Engineer: A protein surface that mixes charged side chains, exposed backbone and nonpolar patches poses a chemical problem: a binder has to cover the nonpolar parts while replacing the hydrogen bonds that polar groups make with water. Here the surface belongs to a GIY-YIG domain-containing protein from Paenibacillus, and the binder is a nanobody.

Target sequence: MADWSRVLPFTPESAELIPEEIGIFVFLTKQLDNRMYKVIYVEQTTNLRARYLDYVNGEEPYLLEHAINYRYVVEPKQEARDAEEKLVLTEGSPTLNLIKNGALSIN

Starting nanobody: QVQLQESGGGLVQAGGSLRLSCAVSGITFRVNAMYWYRQAPGKQRELVAIITRRGTVRYADSAKGRFTISRDNTKNTVYLQMDNLKPEDTAVYYCNAVLNMKRYWGQGTQVTVSS

This is the structural model for those sequences.
Amino acid sequence: MADWSRVLPFTPESAELIPEEIGIFVFLTKQLDNRMYKVIYVEQTTNLRARYLDYVNGEEPYLLEHAINYRYVVEPKQEARDAEEKLVLTEGSPTLNLIKNGALSIN
Amino acid sequence: QVQLQESGGGLVQAGGSLRLSCAVSGITFRVNAMYWYRQAPGKQRELVAIITRRGTVRYADSAKGRFTISRDNTKNTVYLQMDNLKPEDTAVYYCNAVLNMKRYWGQGTQVTVSS
């Protein structure tokens, strides 16, 4: 079972809270009327903090327009990261992953 | 102050080429992704191309195969080479930078493609 962080605001200041560890990001909408969050993106990275800085500096423009929150998990084992990512992709059908995979189009 | 200034627009016949430039100041250029957007009259501004800080590029479907984005970190400049231009490419072209989730825009340069 993955030990995900709390839901955190997608802000430049959050970078200081993120460890320089191998892990997974999940990007989320604002809280919905049912108090849940829609997952819009999942990505593995070798350095959570460094990758977060890429996001706040515009590497993924879709996230700037649509992401409000995020979660992360530190997970050094590749098989566990792959399994968790696959679960998120299957259950959440995150829009940005579908766009990047060519299943949806965005401008 | 962050400033972006586009140049290189103009009038060109269909099938022709233009090279747009965007000079950037007031930020640490090498840490930013850079963008080109365009806006035709009566339409929404649309993304054309992205270049990441490491030089990875992505294109809108309308630009693939005809447009090339590049950057020169020593000149703090991003470029858009536009080839095989079509009348539907007529628009104001804007460069854009994002720093700490804030967008900075240039004033735009007009590209007009006649048949």

Where does the nanobody sit?

Analyst: Every structure and binding effect we discuss is a computational prediction, with no measurement behind it. Numbering is sequential along each chain, without an antibody scheme. The binder's CDR1 loop meets target N57 and G58, CDR2 faces the acidic target residues D54, E59 and E60, and CDR3 reaches target F10, P12 and V56. Each variant is compared with the template, the best design so far.

Engineer: What happens with M34→A/M101→L/R103→K?

Analyst: M34 has no stable contact, M101 rests against target F10, T11, P12, V56 and L64, and R103 grazes target P61, L64 and E65. The modelled interface deteriorates. L101 keeps the backbone hydrogen bond with target V56 but loses target L64, which K103 now contacts. No swap can be singled out from this variant.

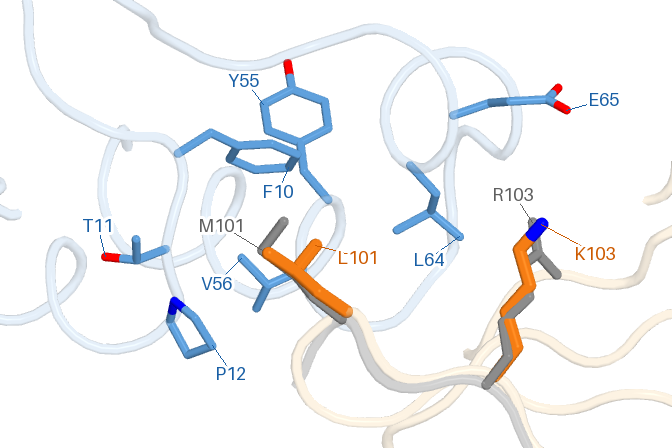
M101→L/R103→K near target F10, P12, V56 and L64, with old side chains gray, new ones orange and target residues blue. Throughout, dashed lines are the polar contacts of just the one model drawn; a bond that most other predictions lack is treated as absent in the text.

Engineer: And A33→S, in CDR1?

Analyst: A33 makes a backbone hydrogen bond with target N57 and lies against target G58. Predicted binding is about the same, so alanine stays. Serine keeps both contacts, probably because it is also small, though binder R58 loses its bond to the backbone of target E59.

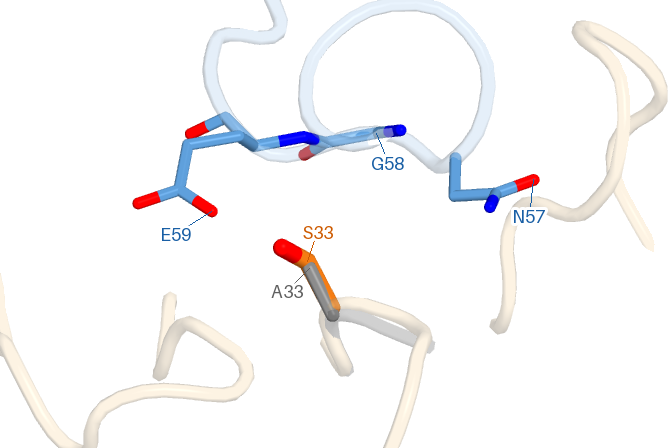
A33→S beside target N57, G58 and E59.

Engineer: What about A33→V/T52→Q/V98→T?

Analyst: A33 sits at target N57 and G58, T52 against target E59, and V98 against target N57, G58 and L64. The variant is predicted to bind far worse and has no reliable placement. Added bulk at 33 or 52, or polarity at 98, could be responsible.

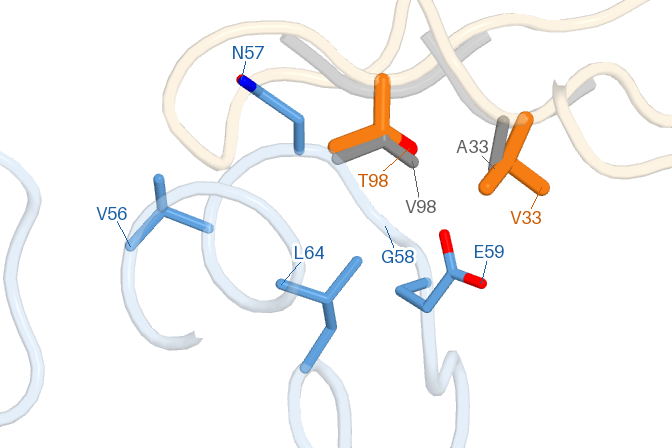
A33→V/V98→T with target N57, G58 and L64.

Engineer: How does L99→F fare?

Analyst: L99, in CDR3, only brushes target V56 and N57. The modelled interface holds level, and the template is unchanged. Phenylalanine is just as peripheral, suggesting the ring finds little to cover, while binder Y35 stops packing against target G58.

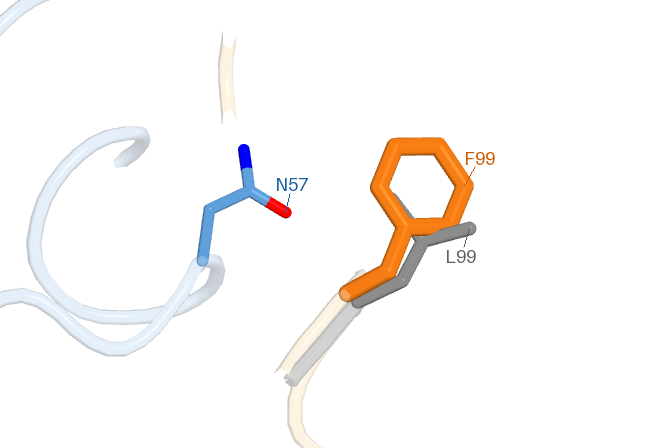
L99→F near target N57.

Engineer: Further along CDR3, what does R103→W do?

Analyst: R103 skims target P61, L64 and E65. The swap makes no real difference to predicted binding and is not kept. Tryptophan does settle against target P61 and L64, but that extra contact brings no evident benefit.

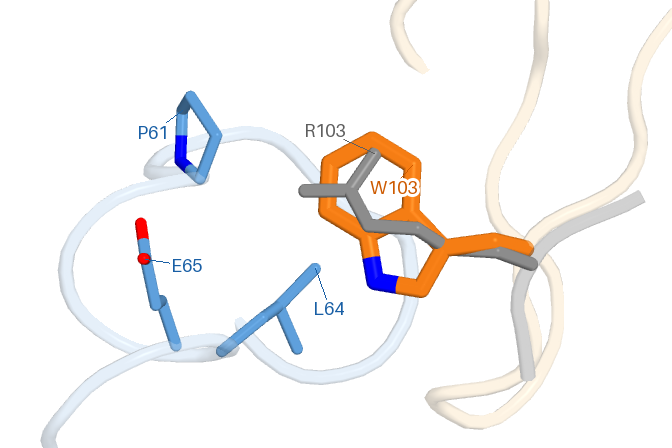
R103→W with target P61, L64 and E65.

Engineer: And I50→L, in CDR2?

Analyst: I50 leans on target P61. The variant is predicted to bind about as well, so isoleucine remains. Leucine covers the same proline, which apparently accepts either aliphatic shape.

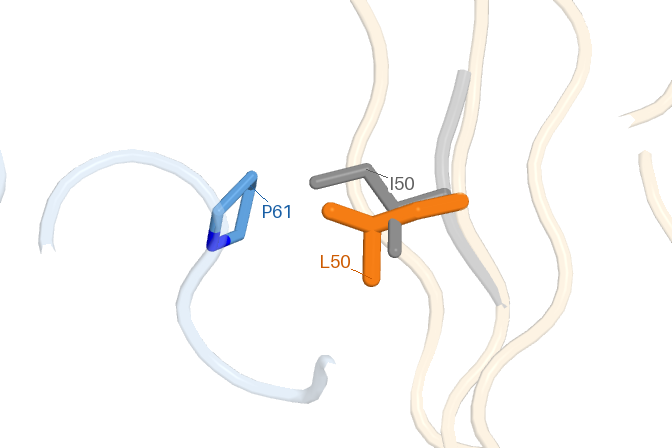
I50→L beside target P61.

Engineer: What comes of N32→G?

Analyst: N32, in CDR1, makes only glancing contact with target N57. The modelled interface improves greatly, and this variant becomes the template. Glycine itself touches little, but contacts shift elsewhere: binder T52 gains target P61, binder R53 gains target N57, and the backbone of binder R54 bonds to target E59. Binder Y35 gives up its hydrogen bond and packing at target G58 and P61. Glycine permits backbone angles that other residues resist, so it may let CDR1 relax and CDR2 seat more closely.

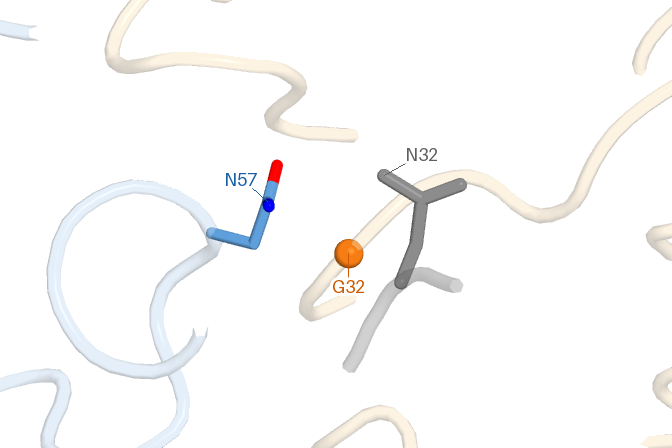
N32→G near target N57.

Engineer: How about R30→N in the same loop?

Analyst: R30 has no lasting contact with the target. Predicted binding hardly moves, and the swap is set aside. Asparagine makes no stable contact either, so the charge here seems to matter little.

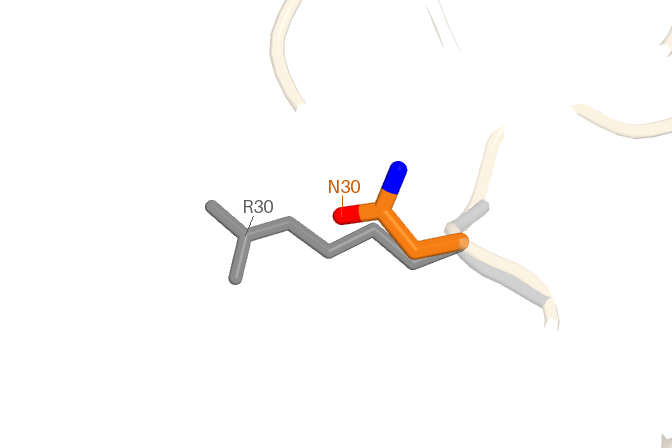
R30→N, with no target residue close enough to draw.

Engineer: What does M34→A do alone?

Analyst: M34 still has no steady partner on the target. The modelled interface deteriorates sharply. Alanine has no partner either, but binder R53 and R54 both lose their backbone bonds to target E59, while binder Y35 regains target P61. This position usually points into a nanobody's core, so methionine probably supports the loops from beneath.

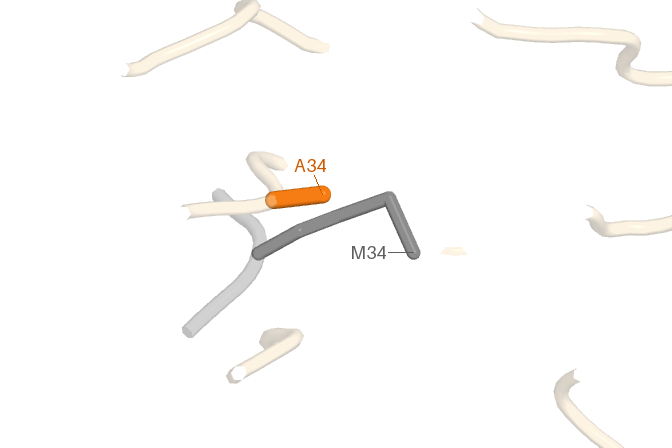
M34→A, with no target residue within drawing range.

Engineer: And T52→V/N100→M/M101→P?

Analyst: T52 hydrogen-bonds to target E59 and touches target P61. N100 contacts target P12 and bonds through its backbone to target N57, while M101 covers the patch around target V56. Predicted binding is far worse, and no credible pose emerges. Valine lacks threonine's hydroxyl, and proline lacks the backbone NH that could pair with target V56. Either might hurt, but the three swaps cannot be separated.

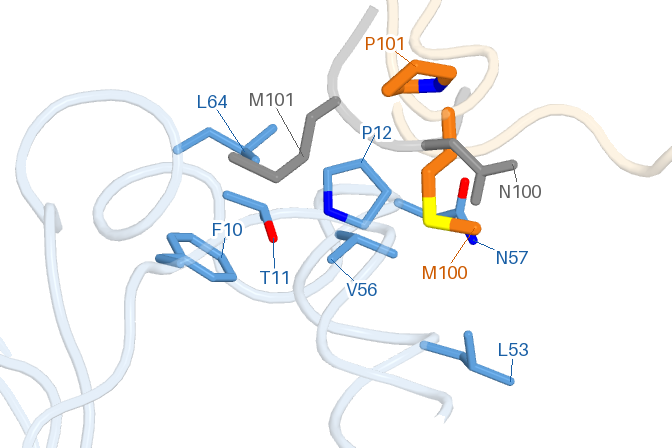
N100→M/M101→P laid onto the template's pose, near target P12, V56 and N57.

Engineer: What about F29→S/R58→Y/M101→I?

Analyst: F29 has no stable contact. In this template R58 forms a salt bridge with target E65 and touches target I106, and M101 covers target F10, T11, P12, V56 and L64. The variant is predicted to bind better, so all three swaps enter the template. Y58 lies against target P61, and aromatic rings often suit proline. I101 keeps methionine's contacts except target L64, and S29 stays out of steady contact. This comparison alone cannot apportion the gain.

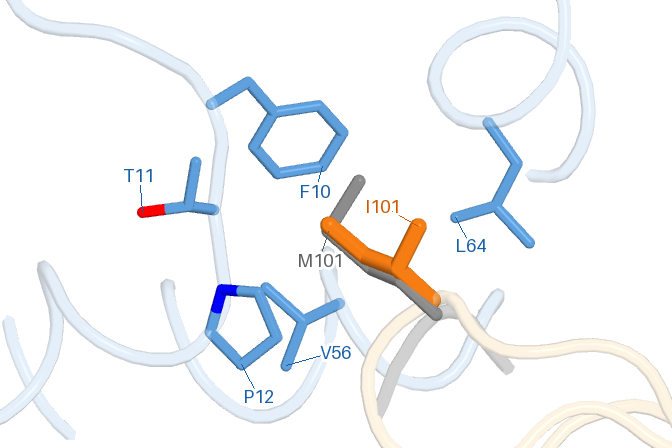
M101→I with target F10, T11, P12, V56 and L64.

Engineer: How does I101→W compare?

Analyst: I101 nestles against target F10, T11, P12 and V56. With tryptophan, the modelled interface deteriorates. The backbone bond to target V56 survives, but packing shrinks to target P12 alone. The rigid indole is probably too large to fit the patch as an aliphatic chain does.

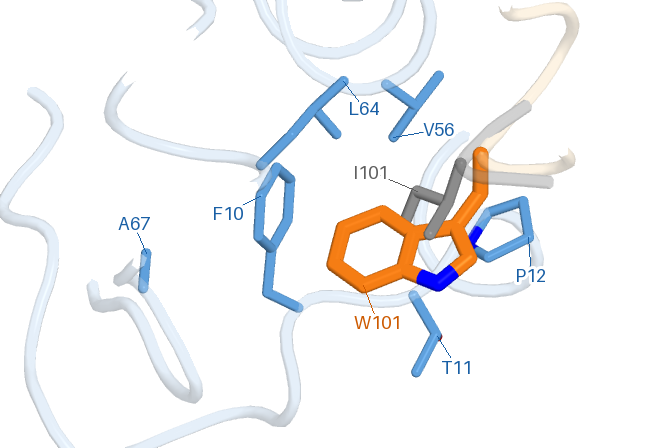
I101→W near target F10, T11, P12 and V56.

Engineer: And Y58→R?

Analyst: Y58 rests on target P61. This variant is predicted to bind far worse. Arginine touches target I106 instead and forms no salt bridge, despite the acidic residues nearby. Because the swap isolates position 58, it suggests that tyrosine on proline is an important part of the earlier three-swap gain.

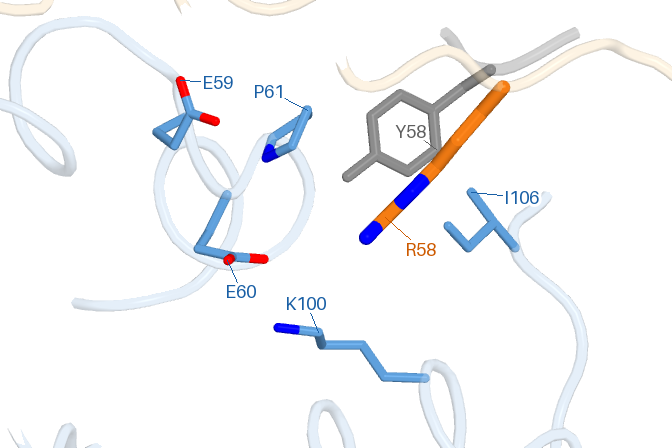
Y58→R with target E59, E60, P61, K100 and I106.

Engineer: What happens with Y35→H?

Analyst: Y35 now only grazes target P61 and L64. Predicted binding is worse. Histidine has no stable contact, and binder T52 loses target P61. The larger tyrosine may help position its neighbours even when it touches little itself.

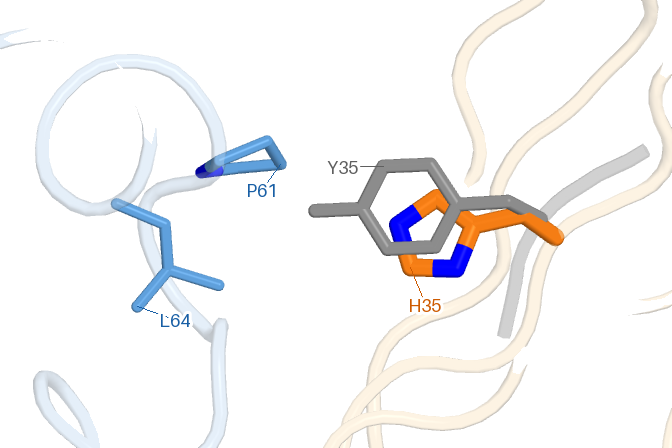
Y35→H near target P61 and L64.

Engineer: What does A33→G/T56→L/R103→P give?

Analyst: A33 holds target N57 and G58, T56 brushes target E59, and R103 lightly meets target L64 and E65. The modelled interface deteriorates severely, leaving no dependable pose. Glycine might loosen CDR1, leucine might crowd CDR2, or proline might distort CDR3, but the cause is unresolved.

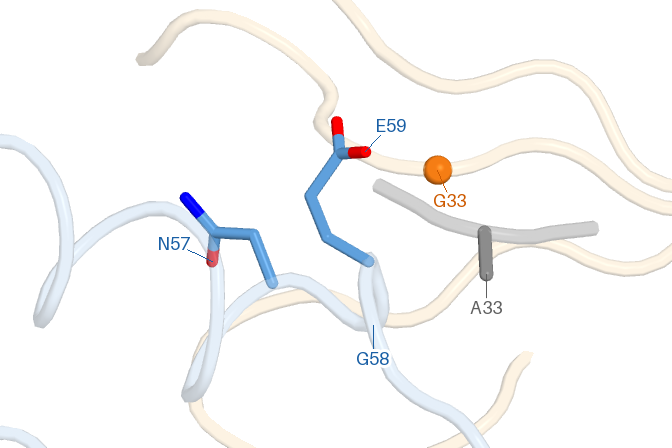
A33→G beside target N57, G58 and E59.

Engineer: And A33→Q by itself?

Analyst: A33 lies against target G58, its backbone paired with that of target N57. With glutamine, the nanobody is predicted to bind far worse and cannot be placed with confidence. Since serine was tolerated in the starting design, size is a likelier problem than polarity: two backbones this close probably leave no room for a long side chain.

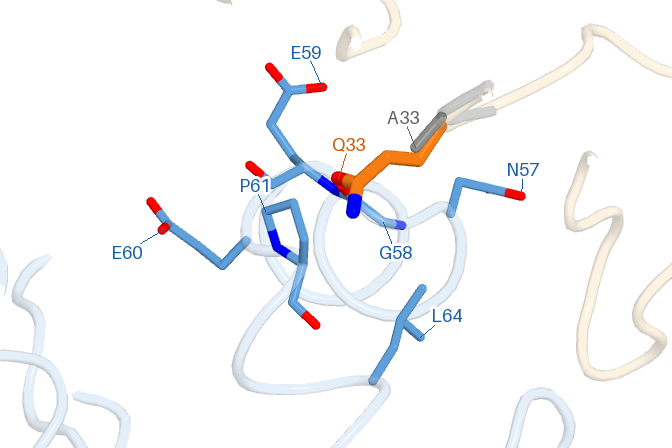
A33→Q laid onto the template's pose, near target N57, G58, E59 and P61.

Engineer: How does G32→A fare?

Analyst: G32 just reaches target N57. The modelled interface deteriorates greatly. Alanine has the same faint contact, but binder T52 loses target P61 and binder R53 loses target N57, two contacts that arrived with glycine. Binder R53 gains a salt bridge with target D54, binder R54 packs against that aspartate, and binder Y35 returns to target P61, yet these do not compensate. Both alanine and asparagine fall well short of glycine, which suggests this spot needs its backbone freedom or its lack of a side chain.

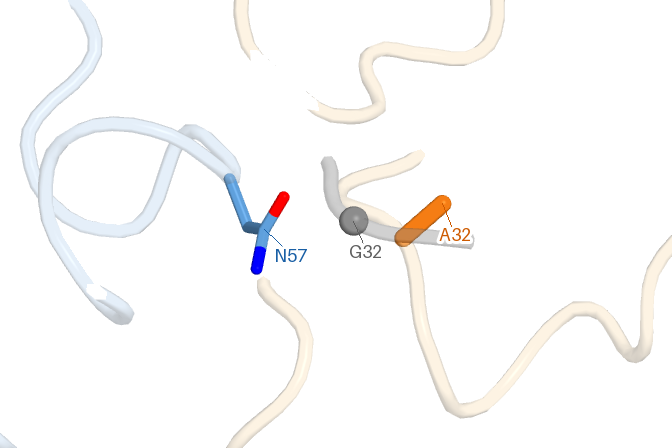
G32→A near target N57.

Engineer: Which design comes out best overall?

Analyst: The one carrying F29→S/N32→G/R58→Y/M101→I. It has a confidently modelled interface and is predicted to bind far better than the start.

Final nanobody: QVQLQESGGGLVQAGGSLRLSCAVSGITSRVGAMYWYRQAPGKQRELVAIITRRGTVYYADSAKGRFTISRDNTKNTVYLQMDNLKPEDTAVYYCNAVLNIKRYWGQGTQVTVSS

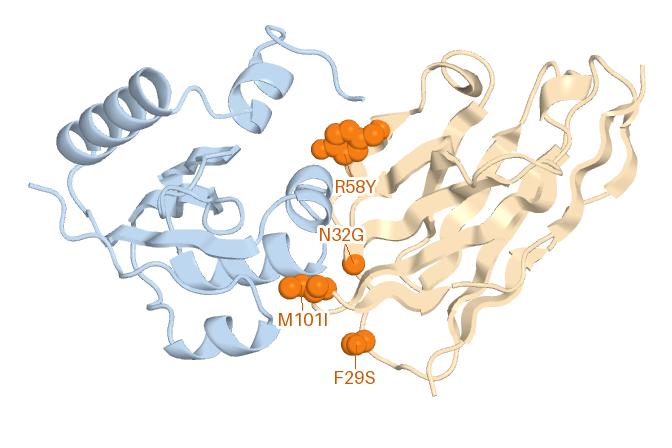
The whole final complex, with the target pale blue, the binder pale orange and the side chains that differ from the start as orange spheres.

Engineer: So what does this target want from a binder?

Analyst: The predictions favor a close fit along the target stretch from V56 to P61. Binder backbone supplies many of the hydrogen bonds: A33 and N100 to target N57, I101 to target V56, and R53 and R54 to target E59. Binder T52 adds a bond to that glutamate, and binder R54 forms a salt bridge with target D54.

Around those bonds, they favor glycine at binder position 32, a small residue such as alanine or serine at 33, and tyrosine at 58, with isoleucine or leucine at 50 sharing target P61. A medium-sized nonpolar chain suits 101, and binder V98 covers target N57 and L64. Binder M34 and Y35 are worth keeping, probably as supports, whereas the single swaps at 30, 99 and 103 change little. The predictions argue against any side chain at 32, a long one at 33, alanine at 34, histidine at 35, tryptophan at 101, and arginine at 58, however inviting the acidic surface looks.